# Replacements in a nanobody against a YbaB/EbfC family protein

The target was a YbaB/EbfC DNA-binding family protein from Nocardiaceae.

Target sequence: MFPPTPPPAGTTAAVSNRSGTVSVRTTEQGLPLDLRIDPRELRYGGQRLADEILTLCRRSAMEAGARRRDELARDGMPAEILDKLGLPTRADVAAAQAIEDEEEPTPTSWMRPL

Starting nanobody, numbered sequentially along the chain: QVQLQESGGGLEQAGDSLRLSCAASGLTSSNYIMGWFRQAPGKEREFVAYIDWSDGDTYYTNSVKGRFTISRDNAKNTVYLQMNSLKPEDTAVYYCARVYSFKGSSPTENYDYWGQGTQVTVSS

All structures and outcomes here were predicted computationally, and none was verified by experiment.

## Serine 101 to lysine and serine 105 to leucine

In the binder's CDR3 loop, Ser101 grazed target Lys84 and Leu85, and Ser105 grazed target Gln29. Replacing both made little difference in silico, so the starting design stayed. Lys101 rested against target Leu85, while Leu105 found no lasting partner. Losses elsewhere, including binder Phe102's backbone hydrogen bond to Leu85, may have offset the added packing.

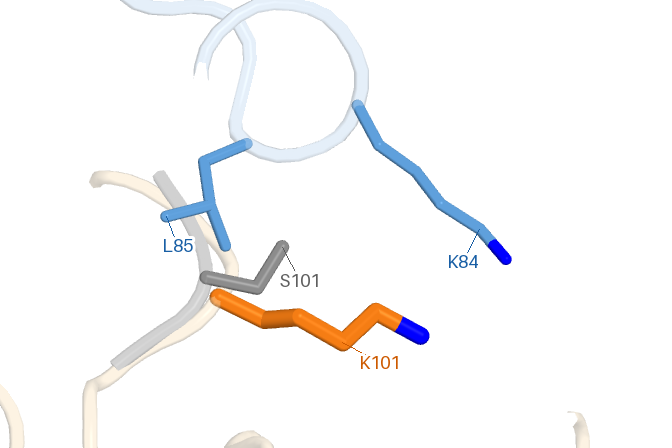
Serine 101 to lysine beside target Lys84 and Leu85, with the old side chain gray, the new one orange and target residues blue. In every panel, a dashed line is a polar contact in that particular model; the text goes by what most predictions agree on, which may be fewer bonds.

## Aspartate 52 to glutamate and tyrosine 111 to arginine

CDR2's Asp52 formed a salt bridge with target Lys84, and CDR3's Tyr111 lay against target Pro8 and Ala9. The variant roughly matched the starting design in silico and was dropped. Glu52 kept the bridge and Arg111 still reached Ala9, which probably explains the tolerance.

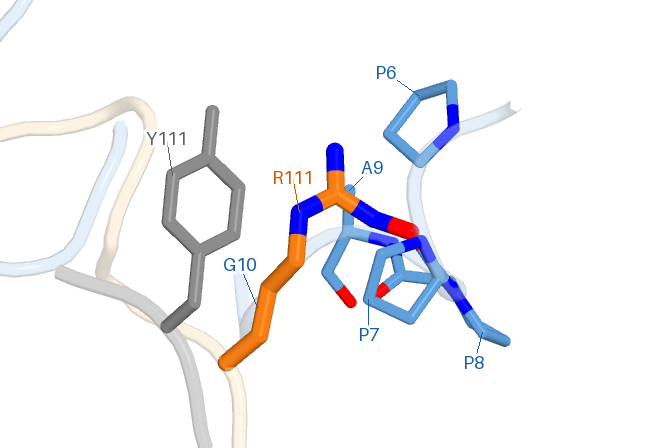
Tyrosine 111 to arginine beside target Pro6 through Gly10.

## Tyrosine 100 to arginine and asparagine 110 to glutamate

In CDR3, Tyr100 hydrogen-bonded to target Glu28 and, through its backbone, target Arg68. Asn110 hydrogen-bonded to target Gln29. This pair outperformed the starting design by a wide margin in silico and became the best design so far.

Arg100 formed a salt bridge with Glu28 and kept the backbone bond to Arg68 despite their like charges, while Glu110 only brushed Gln29. Binder Ser101 gained a backbone bond to Arg68 and packing against target Leu85, and binder Phe102 reached target Gly65. The loop seemingly seated better, though neither replacement can be credited alone.

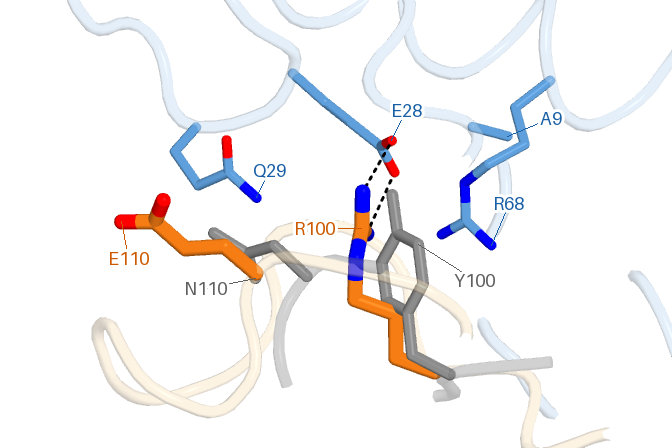
Tyrosine 100 to arginine and asparagine 110 to glutamate, with target Glu28, Gln29 and Arg68.

## Isoleucine 33 to valine, valine 99 to tryptophan and aspartate 112 to tryptophan

CDR1's Ile33 touched target Met77 and Leu85. In CDR3, Val99 touched target Leu72 and Asp112 paired with target Arg68. Performance in silico was about level with the best design so far, and nothing was kept. The binder shifted, placing Trp99 on Met77 and Leu85 and Trp112 on Leu72, with Val33 disengaged. New hydrophobic packing may have balanced the lost salt bridges.

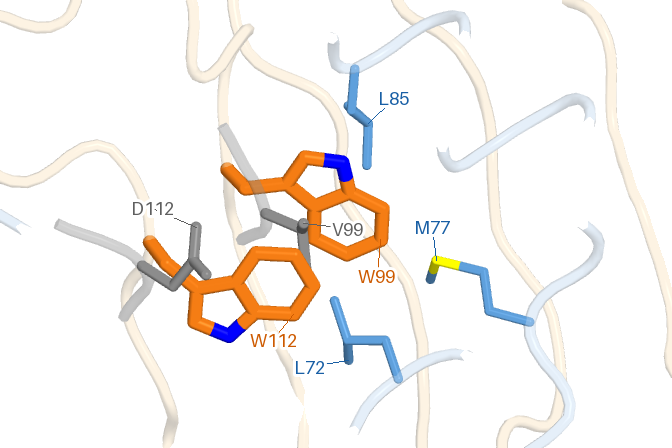
Aspartate 112 and valine 99 to tryptophan near target Leu72, Met77 and Leu85, with the old binder overlaid on the new pose.

## Serine 101 to lysine and lysine 103 to proline

Both CDR3 residues made backbone hydrogen bonds, Ser101 to target Arg68 and Lys103 to target Glu28 and Gln29. Ser101 also touched target Leu85. The variant outperformed the best design so far in silico, and both replacements were carried forward.

Lys101 retained the Leu85 contact and Pro103 the Gln29 bond, so added contacts do not explain the gain. Proline restricts backbone motion and may have steadied the loop, but it was not tried alone.

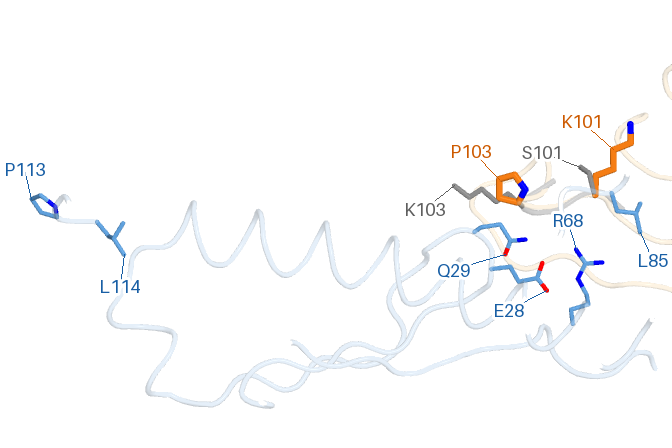
Serine 101 to lysine and lysine 103 to proline, with target Glu28, Gln29, Arg68 and Leu85.

## Tyrosine 50 to phenylalanine, phenylalanine 102 to tyrosine and proline 103 to leucine

CDR2's Tyr50 touched target Ile81. In CDR3, Phe102 nestled among target Glu28, Ala61, Gly65 and Gly86 through Pro88, while Pro103 bonded to target Gln29. The combination underperformed in silico and was discarded. Phe50 moved to target Met77, Tyr102 kept most of the ring's contacts, and Leu103 lost touch. Removing proline's constraint is one possible cause.

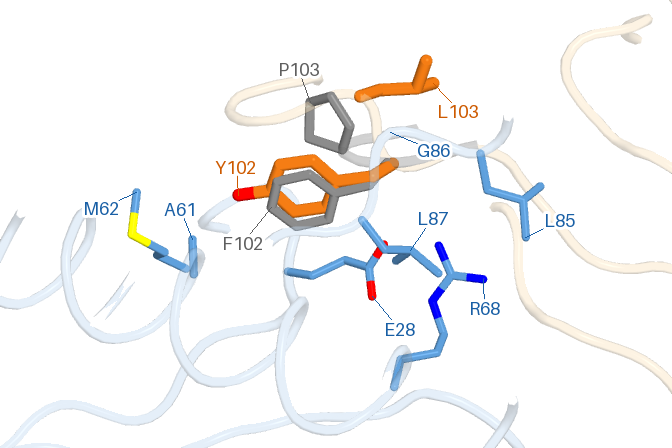
Phenylalanine 102 to tyrosine and proline 103 to leucine, near target Glu28, Ala61 and Leu85 through Leu87.

## Phenylalanine 102 to tyrosine and proline 107 to serine

Binder Phe102 occupied that same pocket, and CDR3's Pro107 skimmed target Gln29 and Leu31. In silico this was roughly a tie, leaving the best design so far in place. Tyr102 added hydrogen bonds to the target backbone at Glu28 and Ala61, while Ser107 made no stable contact. The cost of burying a hydroxyl may have cancelled the benefit of those bonds.

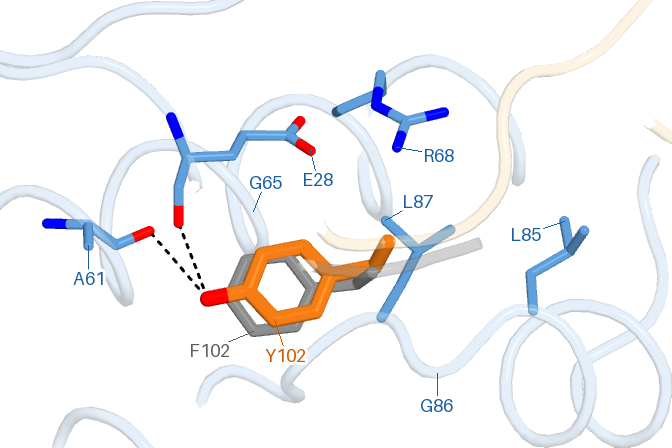
Phenylalanine 102 to tyrosine among target Glu28, Ala61, Gly65 and Leu85 through Leu87.

## Valine 99 to leucine and serine 105 to leucine

Binder Val99 sat against target Leu72, Met77 and Leu85, whereas Ser105 had no regular partner. The variant underperformed in silico and was not kept. Leu99 lost Leu85, and Leu105 merely grazed target Gln29. Since the tolerated tryptophan at 99 had reached Leu85, that contact may matter more than size.

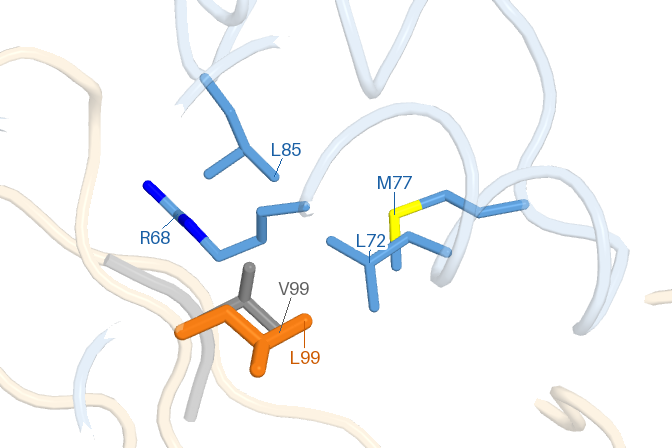
Valine 99 to leucine beside target Leu72, Met77 and Leu85.

## Tyrosine 50 to glutamate and glutamate 110 to aspartate

Binder Tyr50 leaned on target Ile81, and Glu110 lightly touched target Gly10 and Gln29. These replacements underperformed severely in silico and were rejected. Glu50 still met Ile81 and Asp110 brushed target Ala9 and Gly10, so the contacts explain little. Putting a charge against hydrophobic Ile81 was plausibly costly.

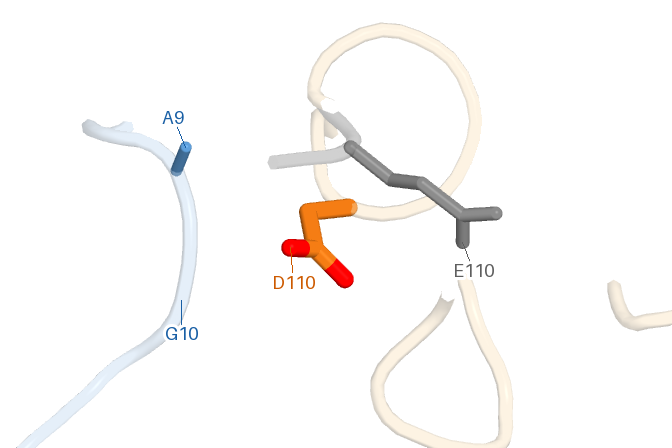
Glutamate 110 to aspartate near target Ala9 and Gly10, with the old binder overlaid on the new pose.

## Tyrosine 50 to methionine, aspartate 55 to glutamine and glutamate 109 to glutamine

In CDR2, Tyr50 contacted target Ile81 and Asp55 grazed target Lys84. CDR3's Glu109 had no lasting contact. Little changed in silico, and the variant was set aside. Met50 covered target Met77 and Ile81, while neither glutamine engaged. A nonpolar chain could apparently stand in for the ring.

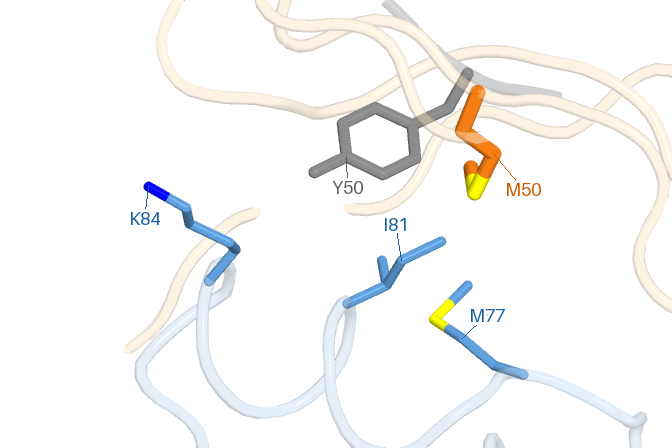
Tyrosine 50 to methionine beside target Met77, Ile81 and Lys84.

## Tyrosine 59 to lysine and proline 103 to leucine

CDR2's Tyr59 just reached target Ile81, and Pro103's backbone bonded to target Gln29. The pair underperformed in silico and was dropped. Lys59 only skimmed target Glu80, as Leu103 did target Glu28. Both variants with Leu103 had now fared worse, suggesting, without isolating, a preference for proline.

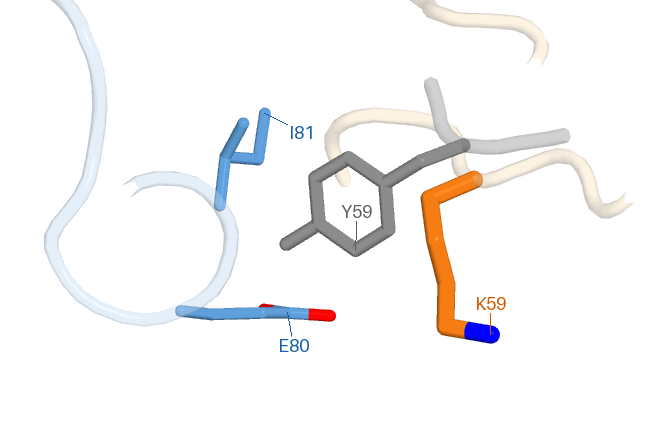
Tyrosine 59 to lysine near target Glu80 and Ile81.

## Lysine 101 to arginine and tyrosine 113 to histidine

Within CDR3, Lys101 lay on target Leu85 and Tyr113 brushed target Pro7. The variant ran about even in silico with the best design so far, which stayed. Arg101 kept Leu85 and added a backbone bond to target Arg68, while His113 disengaged. Lysine and arginine probably offered similar packing through their long stems.

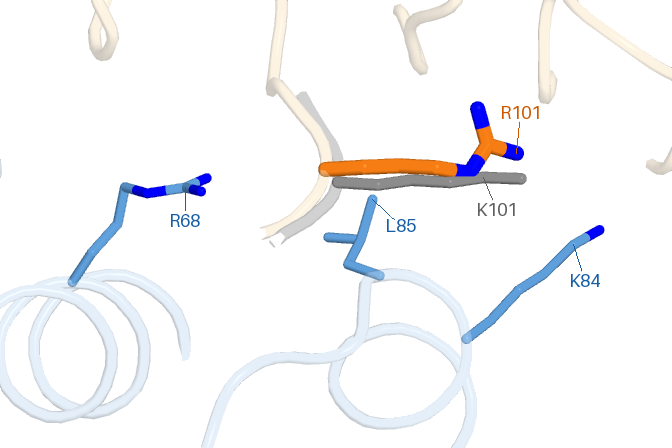
Lysine 101 to arginine with target Arg68, Lys84 and Leu85.

## Aspartate 55 to asparagine, arginine 100 to asparagine and glutamate 110 to aspartate

Binder Arg100 paired with target Glu28 but sat near the positive target Arg68. Asp55 grazed target Lys84, and Glu110 grazed target Gly10 and Gln29. Together the replacements outperformed the best design so far in silico, and all were adopted.

Asn100 kept the backbone bond to Arg68, Asp110 settled against target Ala9, and Asn55 had no stable partner. Binder Gly104 gained backbone bonds to Glu28 and Gln29. The salt bridges from binder positions 52 and 100 disappeared, so the gain may reflect the loop's overall fit more than charge pairing.

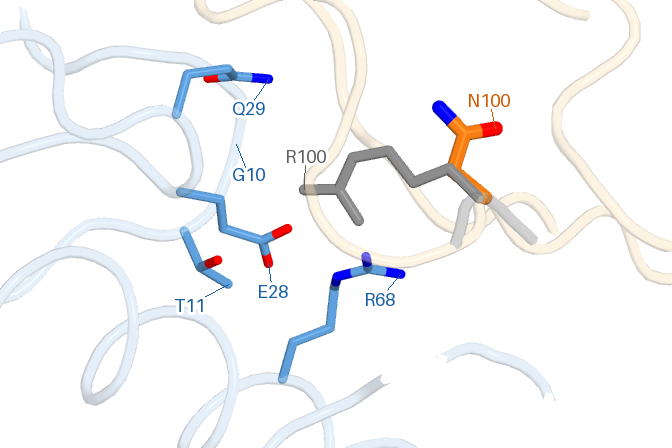
Arginine 100 to asparagine near target Glu28, Gln29 and Arg68.

## Proline 107 to histidine and glutamate 109 to valine

Binder Pro107 now rested on target Thr27 and Leu31, and Glu109 skimmed target Ala9 and Gly10. In silico the variant underperformed, so it was discarded. Val109 met target Gly10 and Thr12, but His107 scarcely reached Leu31, and binder Pro103 and Gly104 lost contacts with target Glu28. The loop was probably pulled out of position.

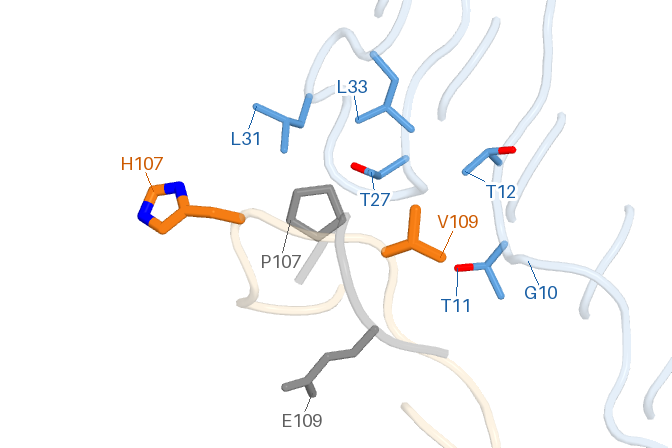
Proline 107 to histidine and glutamate 109 to valine near target Gly10, Thr12, Thr27 and Leu31, with the old binder overlaid on the new pose.

## Lysine 101 to isoleucine, serine 106 to leucine and glutamate 109 to tyrosine

In CDR3, Lys101 contacted target Leu85, Ser106 grazed target Gln29, and Glu109 grazed target Ala9 and Gly10. This set underperformed heavily in silico and was rejected. No reliable binding arrangement was predicted, so contacts cannot explain the loss.

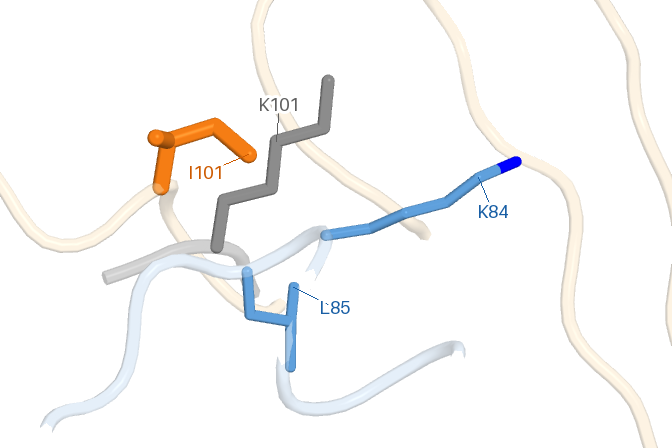
Lysine 101 to isoleucine with target Lys84 and Leu85.

## Phenylalanine 102 to histidine and aspartate 110 to valine

Binder Phe102 lay among target Glu28, Gly65 and Gly86 through Pro88, and Asp110 touched target Ala9. The variant greatly underperformed in silico and was dropped. His102 hydrogen-bonded to Glu28 but lost Gly65, while Val110 kept Ala9. The smaller, more polar ring may have filled the pocket poorly, though valine could share the blame.

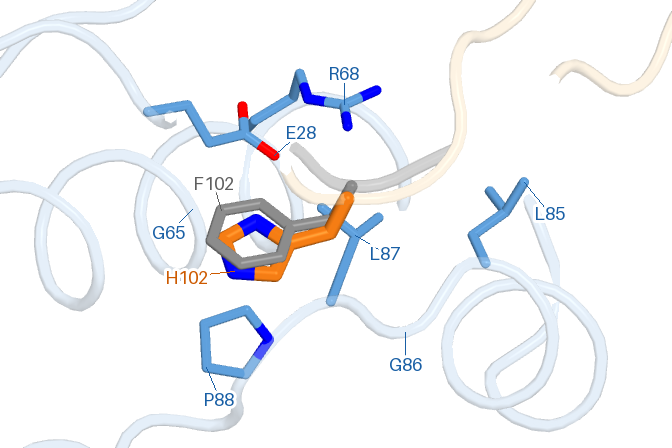
Phenylalanine 102 to histidine among target Glu28, Gly65 and Leu85 through Pro88.

## Asparagine 100 to arginine and aspartate 110 to glutamine

Binder Asn100's backbone bonded to target Arg68, and Asp110 lay against target Ala9. The outcome in silico was essentially unchanged, and neither replacement was kept. Arg100 preserved the bond, while Gln110 lost contact. The backbone at 100 seemingly mattered more than the choice between these side chains.

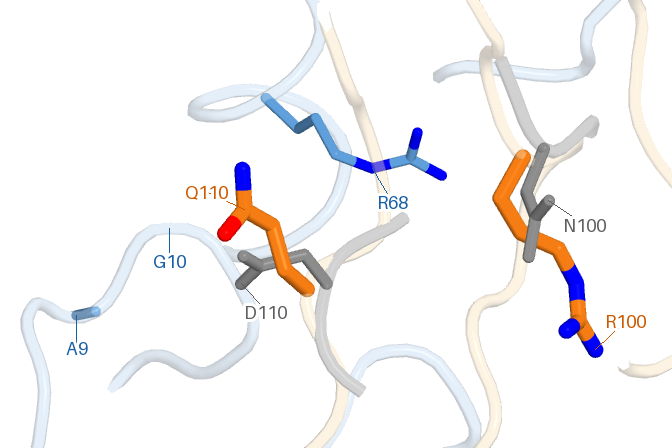
Asparagine 100 to arginine and aspartate 110 to glutamine, with target Ala9, Gly10 and Arg68.

## The final design and what the predictions favor

The overall best design carried aspartate 55 to asparagine, tyrosine 100 to asparagine, serine 101 to lysine, lysine 103 to proline and asparagine 110 to aspartate. It far outperformed the start in silico, with a confidently predicted interface.

Final sequence: QVQLQESGGGLEQAGDSLRLSCAASGLTSSNYIMGWFRQAPGKEREFVAYIDWSNGDTYYTNSVKGRFTISRDNAKNTVYLQMNSLKPEDTAVYYCARVNKFPGSSPTEDYDYWGQGTQVTVSS

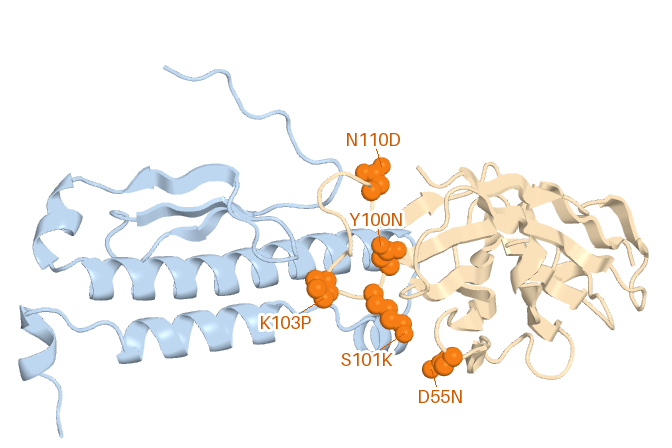
The final complex, with the target pale blue, the binder pale orange and changed side chains as orange spheres.

The predictions favor a CDR3 anchored by phenylalanine or tyrosine at 102, between target Gly65 and Gly86 through Pro88. Around it, they favor asparagine or arginine at 100, lysine or arginine at 101, and proline at 103, with the loop's backbone bonding to target Glu28, Gln29, Arg68 and Leu85. Binder Asp112 supplied a salt bridge to Arg68.

The target's hydrophobic stretch of Leu72, Met77, Pro78, Ile81 and Leu85 was covered by binder Ile33, Phe37, Phe47, Tyr50, Tyr59 and Val99, with methionine also tolerated at 50. Salt bridges to target Lys84 appeared dispensable.

The predictions argue against glutamate at binder position 50, histidine at 102 or 107, leucine at 99 or 103, and making 101, 106 and 109 hydrophobic together. Each of these came with other replacements, so the individual warnings remain inferences.